# Designing a nanobody against a DUF86 domain-containing protein

Target, a DUF86 domain-containing protein: MTPEEYTQTVKTFNEYLDRMNTAVEHICEDLQESDYQELNMTMPAVVEGLAWIYEAATEFVRLGKIEAGEFHSFEGLVGNLGEAMENHDYLLLHDLMEFELIPLLKRFKIVDDQIN

Starting nanobody: QVQLVETGGGLVQTGGSLRLSCKASGRSINPYDMGWFRQAPGKERDFVAKISYNGRSTTYADSVKGRFTISRDNASNMVYLLMNNLKPEDTAVYYCAAELAVSPPNRRGNTPDYWGQGTQVTVSS

In silico complex, binder last:
Amino acid sequence: MTPEEYTQTVKTFNEYLDRMNTAVEHICEDLQESDYQELNMTMPAVVEGLAWIYEAATEFVRLGKIEAGEFHSFEGLVGNLGEAMENHDYLLLHDLMEFELIPLLKRFKIVDDQIN
Amino acid sequence: QVQLVETGGGLVQTGGSLRLSCKASGRSINPYDMGWFRQAPGKERDFVAKISYNGRSTTYADSVKGRFTISRDNASNMVYLLMNNLKPEDTAVYYCAAELAVSPPNRRGNTPDYWGQGTQVTVSS
């Protein structure tokens, strides 16, 4: 992987994390107000996006840019989100998204190794 | 649900200008990429313009570059299409569309999640 390819891959990954967090924040607002009307439309898209993040993060784990423990926490969190949706546990879904998913995705952002 | 209602269409002479507005209701447009599409009689619906959820990226069909400008105002839940130098071939029903921005980078631009009812733009010679 050339430096240019790495830089573009990091840019794409980090920009997508920002998109996902914006969408998740929107969902958290809906859940806080007990508004479940969009969930059937939005959650499948969120799951697809989390799967893409999973695949991309595997490469950054291999490169030592994401810690394996953080990656395993992400795997576990995605499973817990799925269970909350299956059980219609919307209070848990909100808490998982706001207090675990959003902070974790912020920690996934790749910080350039170059000097600030 | 997001409901999208377009306004500002009408009859205009070649070389004229129109500004289309799209009012969203029911939900904030903040997490959505927003776009405009158009459909001429007997043709498929064609892409016109798209603006990213945060307003930082815009994309235009080649046929409208330099003449049309898309913008969004998230605070008022509005999307706009300023159309300058209109031509007869711009005659179409114009649709506002929304796509949840979480679509993965390699799949973006497939099918918008929500569509407006459309507004007619007719450009006379």

All structures and binding outcomes here are computed predictions, not measurements.

## 1. Position 53

After a mutation of Y to R at position 53 of the binder (numbering sequentially along each chain), it is predicted to bind far more loosely. Y53, in CDR2, rests against the target's R19 and T22. The mutant cannot be placed reliably, so its contacts are unknown, but a positive charge beside R19 is plausibly repelled. The starting design remains the template, the best design so far.

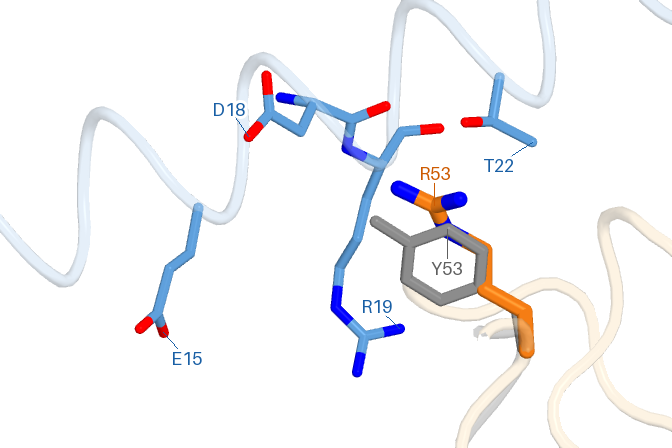
Y to R at position 53, overlaid on the template's pose, with the old side chain gray, the new one orange, and target E15, D18, R19 and T22 blue. Only one of the repeated predictions is pictured each time, with dashes for its possible hydrogen bonds; the discussion ignores those that don't recur across predictions.

## 2. Position 104

Next under evaluation is P to R at position 104, and the mutant is predicted to be a looser binder than the template. Both side chains lie against the target's E48 and W52, while the binder's R107 stops packing against E48. The new arginine forms no salt bridge there, so it may add bulk and flexibility to CDR3 for little return.

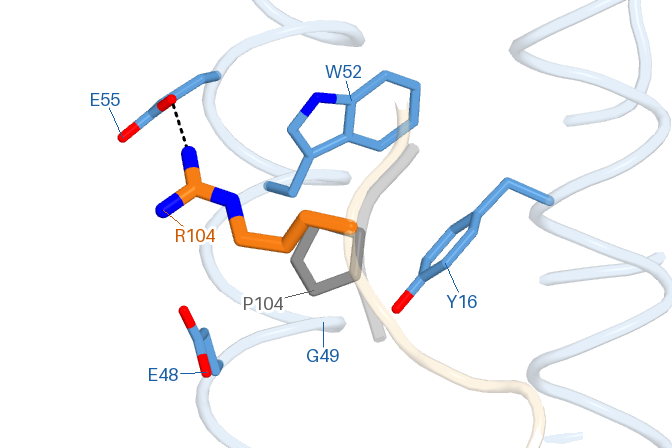
P to R at position 104, with target Y16, E48, W52 and E55.

## 3. Position 102

Consider V to P at position 102. The predicted call: it enhances binding. This CDR3 residue keeps its backbone hydrogen bond to target Y16 and its contact with M20, and exchanges packing against A45 for Y16 and R19. Proline may steady the loop in a suitable shape.

Elsewhere, binder Q1 and R27 gain hydrogen bonds to target D35 and H26 respectively, while binder A101 loses its backbone bond to R19. This mutant becomes the template.

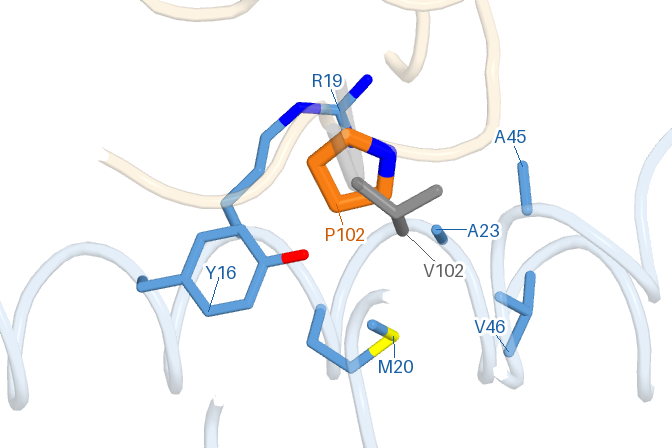
V to P at position 102, with target Y16, R19, M20 and A45.

## 4. Position 104

P to V at position 104 is worth a look: it leaves predicted binding about where it is. Valine covers target E48 and W52 as proline does, suggesting that a compact nonpolar side chain suffices and the ring is dispensable. The template keeps P104.

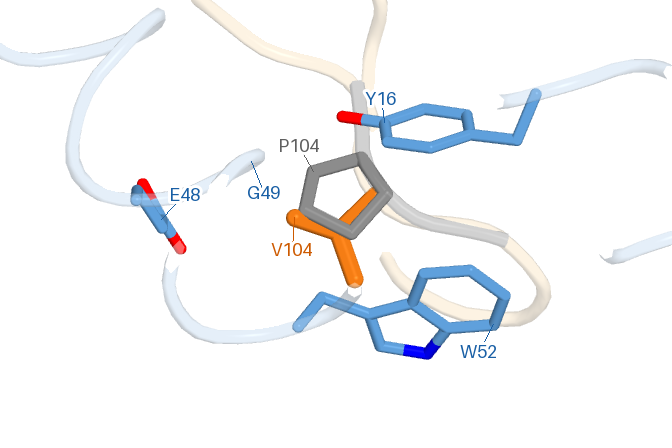
P to V at position 104, with target Y16, E48, G49 and W52.

## 5. Position 31

After P to I at position 31, the nanobody is expected to bind more loosely. Isoleucine preserves this CDR1 residue's backbone hydrogen bond to target R19 and its packing against H26. The cost may be indirect, since hydrogen bonds disappear between binder Y32 and target H26 and between binder Q1 and target D35.

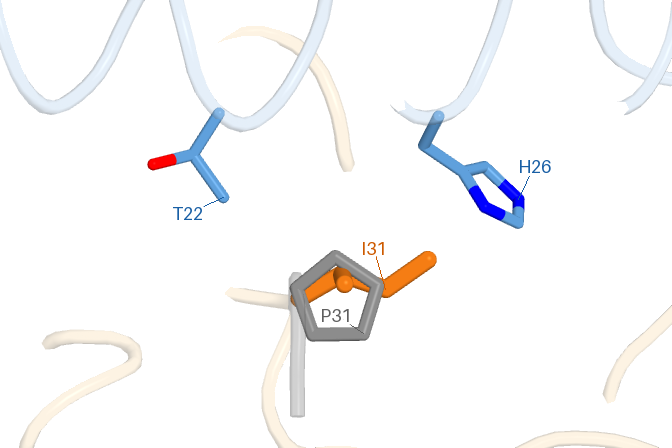
P to I at position 31, with target T22 and H26.

## 6. Position 31

Here the mutation is P to Q at position 31, giving a looser predicted binder than the template. Glutamine still touches target H26 and adds a hydrogen bond to it, but the backbone bond to R19 goes, as do binder D113's contacts with target M41 and T42. Two quite different replacements fall short, which suggests that proline helps shape CDR1 in this template.

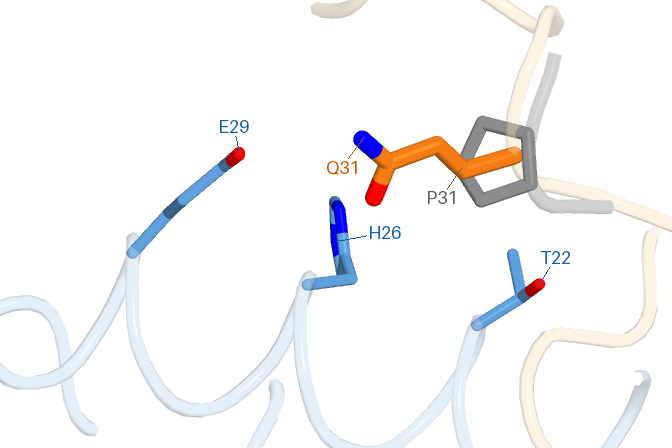
P to Q at position 31, with target T22, H26 and E29.

## 7. Position 114

Take Y to Q at position 114. The prediction: it reduces binding. At the end of CDR3, tyrosine hydrogen-bonds to target E38 and leans on E38 and M41. Glutamine makes no lasting contact, probably because it lacks the ring's reach and broad surface. Binder L100 also loses touch with target I27 and E38.

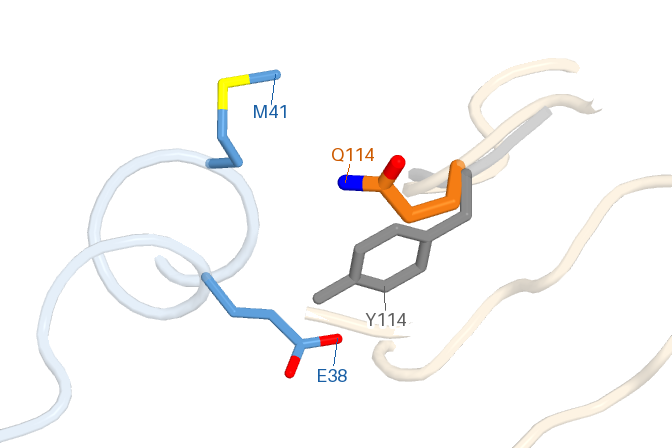
Y to Q at position 114, with target E38 and M41.

## 8. Positions 33, 53, 100 and 101

D to I at position 33, Y to W at position 53, L to Q at position 100 and A to V at position 101 are worth a look together: they impair predicted binding.

In CDR1, I33 cannot make aspartate's salt bridge to target R19. In CDR3, Q100 retains contact with target E38 and T42 but gives up leucine's packing against A23, H26 and I27 and its backbone bond to R19. Meanwhile, W53 additionally reaches target A23 and H26, and V101 adds target M20 and T42. The losses seem to outweigh the gains, though no single mutation can be blamed. None is carried forward.

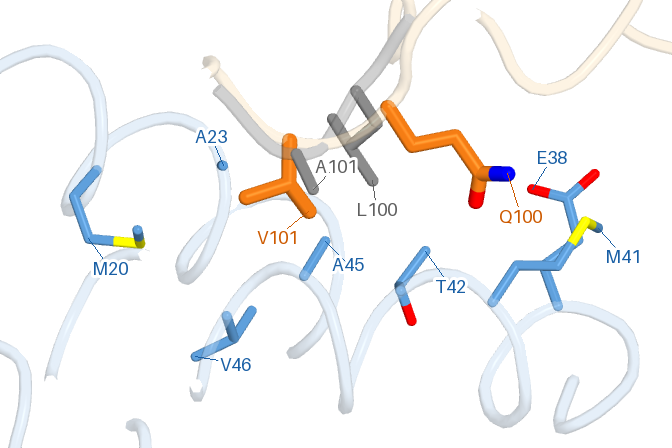
L to Q at position 100 and A to V at position 101, with target M20, A23, E38, T42 and V46.

## 9. Position 53

After Y to L at position 53, the binder is predicted to hold the target less tightly. Leucine touches the same target residues, R19 and T22, while contacts elsewhere are both gained and lost. A branched side chain may cover arginine less well than a flat ring does.

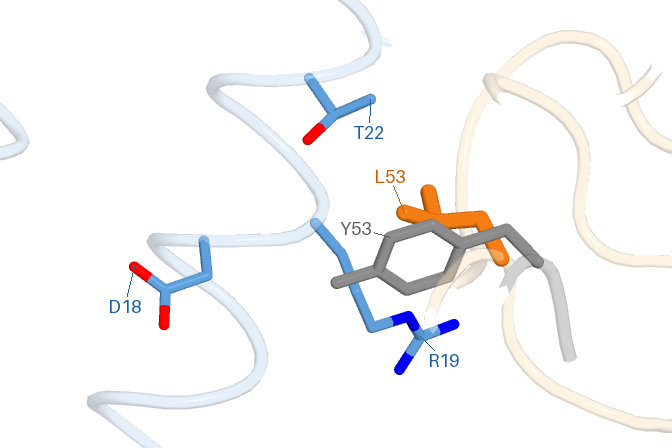
Y to L at position 53, with target D18, R19 and T22.

## 10. Position 114

Now Y to S at position 114 is evaluated, and the mutant is expected to bind more weakly than the template. Tyrosine's hydrogen bond to target E38 and its packing against E38 and M41 all vanish. Serine has a hydroxyl too, but apparently holds it too near the backbone to reach.

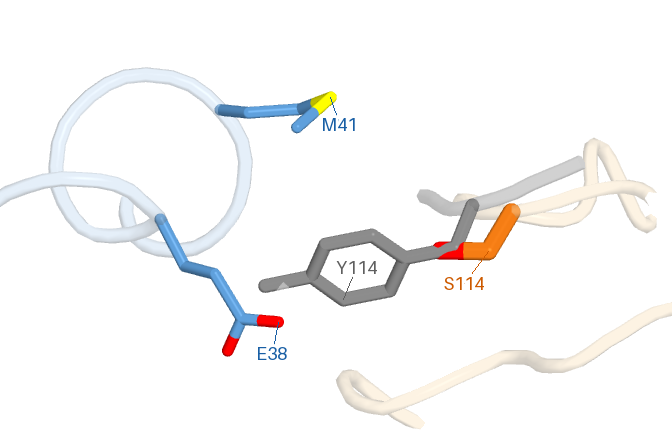
Y to S at position 114, with target E38 and M41.

## 11. Position 53

Consider Y to F at position 53. The predicted call: essentially no change in binding. Phenylalanine sits against target R19 and T22 just as tyrosine does. Set beside leucine, this points to the aromatic ring as the useful feature, perhaps through a cation–π interaction with R19, with the hydroxyl adding little. The template keeps Y53.

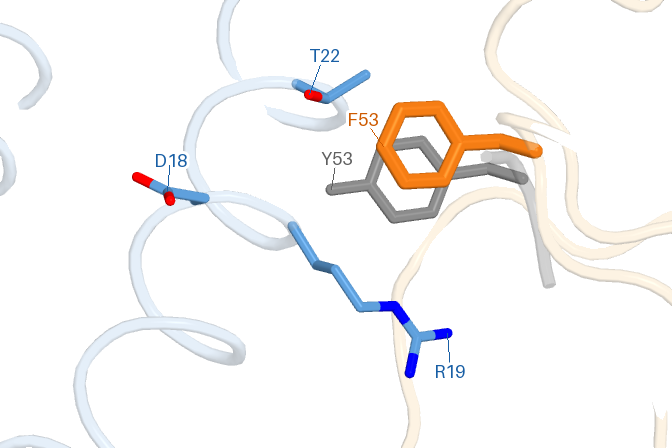
Y to F at position 53, with target D18, R19 and T22.

## 12. Position 113

After D to E at position 113, the nanobody is expected to bind much as before. This CDR3 aspartate touches target M41 and T42, whereas glutamate touches only M41. Neither forms a salt bridge with the target, which may be why the acid's length matters little. D113 stays.

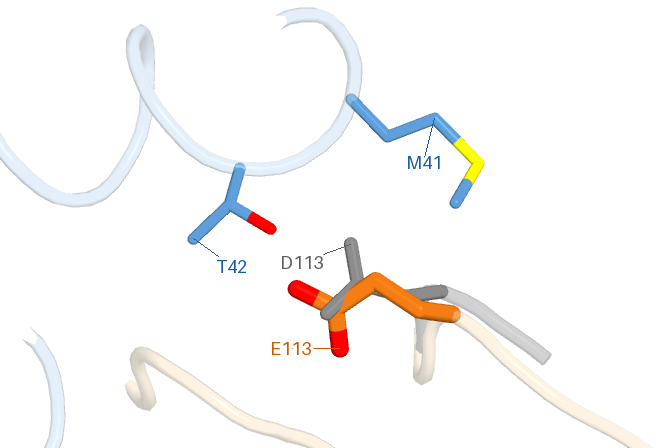
D to E at position 113, with target M41 and T42.

## 13. Positions 30, 31, 102 and 104

This mutant combines N to D at position 30, P to I at position 31, P to V at position 102 and P to V at position 104, and it is a tighter predicted binder than the template.

The binder shifts on the target. Its N30 has no persistent contact, but the replacing aspartate touches and hydrogen-bonds to target H26. Binder I31 stays against H26 without the backbone bond to target R19, while binder A101 regains one. V102 keeps its backbone bond to target Y16 and trades packing against Y16 and R19 for the nonpolar A23, A45 and V46. V104 still covers target E48 and W52.

Alone, I31 is unfavorable and V104 neutral, and V102 reverses an earlier gain. The aspartate is never tested alone, so the credit belongs to the combination, which becomes the template.

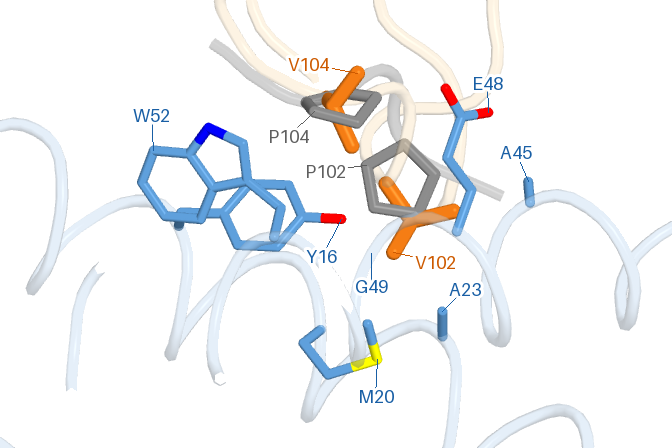
P to V at positions 102 and 104, with target Y16, M20, A23, A45, E48 and W52.

## 14. Position 111

Take T to S at position 111. The prediction: binding hardly changes. Neither side chain engages the target consistently from this part of CDR3, so removing a methyl group presumably costs little. The template keeps T111.

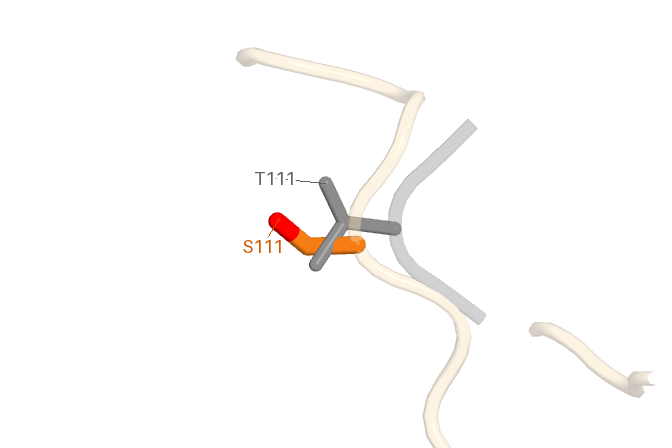
T to S at position 111, with no target residue near enough to draw.

## 15. Position 53

Y to I at position 53 deserves a look: it greatly impairs predicted binding. Isoleucine keeps contact with target T22 but loses R19, and the binder moves. Binder R27 loses its salt bridge to the target's D30, and the binder's own D30 loses its hydrogen bond to target H26. Branched close to the backbone, isoleucine seems a poor substitute for a ring.

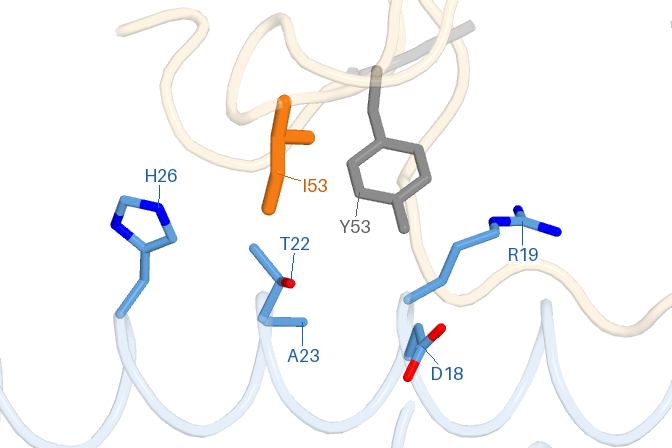
Y to I at position 53, with target R19, T22, A23 and H26.

## 16. Position 103

After S to Y at position 103, the nanobody is predicted to bind tighter. Serine only grazes target Y16, whereas tyrosine settles against A45. Covering more nonpolar surface with CDR3 may outweigh the loss of the salt bridge between binder R107 and target E48. The mutation is kept.

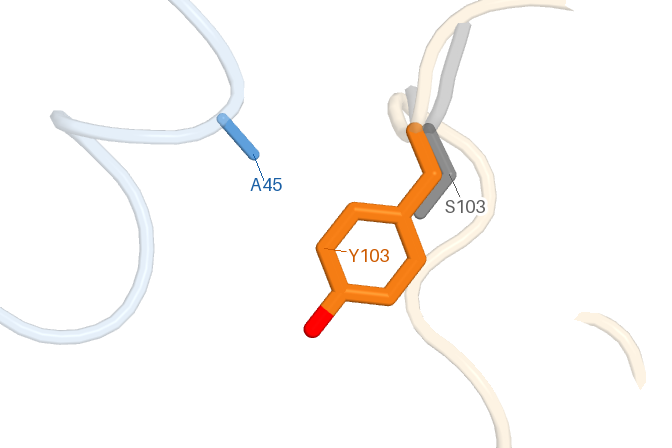
S to Y at position 103, with target A45.

## What this target wants from a binder

Mutant 16 is the best design, with a confidently modelled interface and far better predicted binding than the start. It differs from the starting nanobody by carrying D30, I31, Y103 and V104.

Final nanobody: QVQLVETGGGLVQTGGSLRLSCKASGRSIDIYDMGWFRQAPGKERDFVAKISYNGRSTTYADSVKGRFTISRDNASNMVYLLMNNLKPEDTAVYYCAAELAVYVPNRRGNTPDYWGQGTQVTVSS

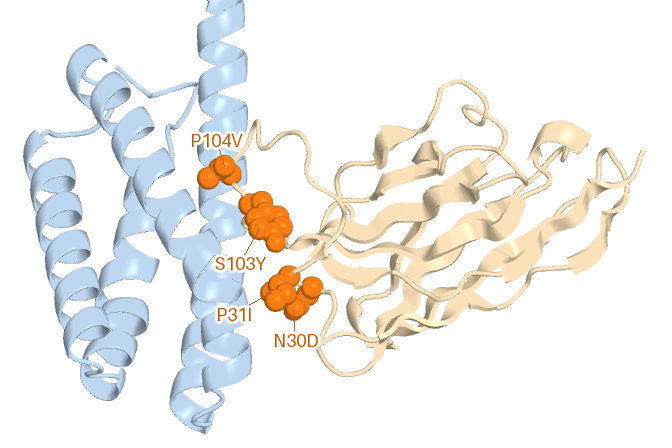
The final complex, with the target pale blue, the binder pale orange and the side chains that differ from the start as orange spheres.

The predictions favor a largely nonpolar CDR3 lying across the target's helices. Binder L100 meets T42, V102 covers M20, A23, A45 and V46, Y103 rests on A45, and V104 and P105 share W52. Backbone hydrogen bonds from positions 101 and 102 reach target R19 and Y16. Position 104 does better with compact valine or proline than with arginine.

Around target R19, they favor tyrosine or phenylalanine at binder position 53 over leucine, and especially over isoleucine or arginine. The best design also retains salt bridges from binder D33 to target R19 and from binder R27 to target D30 and E38, though neither residue is tested alone. Binder Y114 is best kept: although it is not among the final contacts, glutamine and serine both weaken predicted binding in an earlier template.

Beside target H26, the predictions favor binder D30 and I31 as part of a set with V102 and V104. Replacing P31 on its own is disfavored.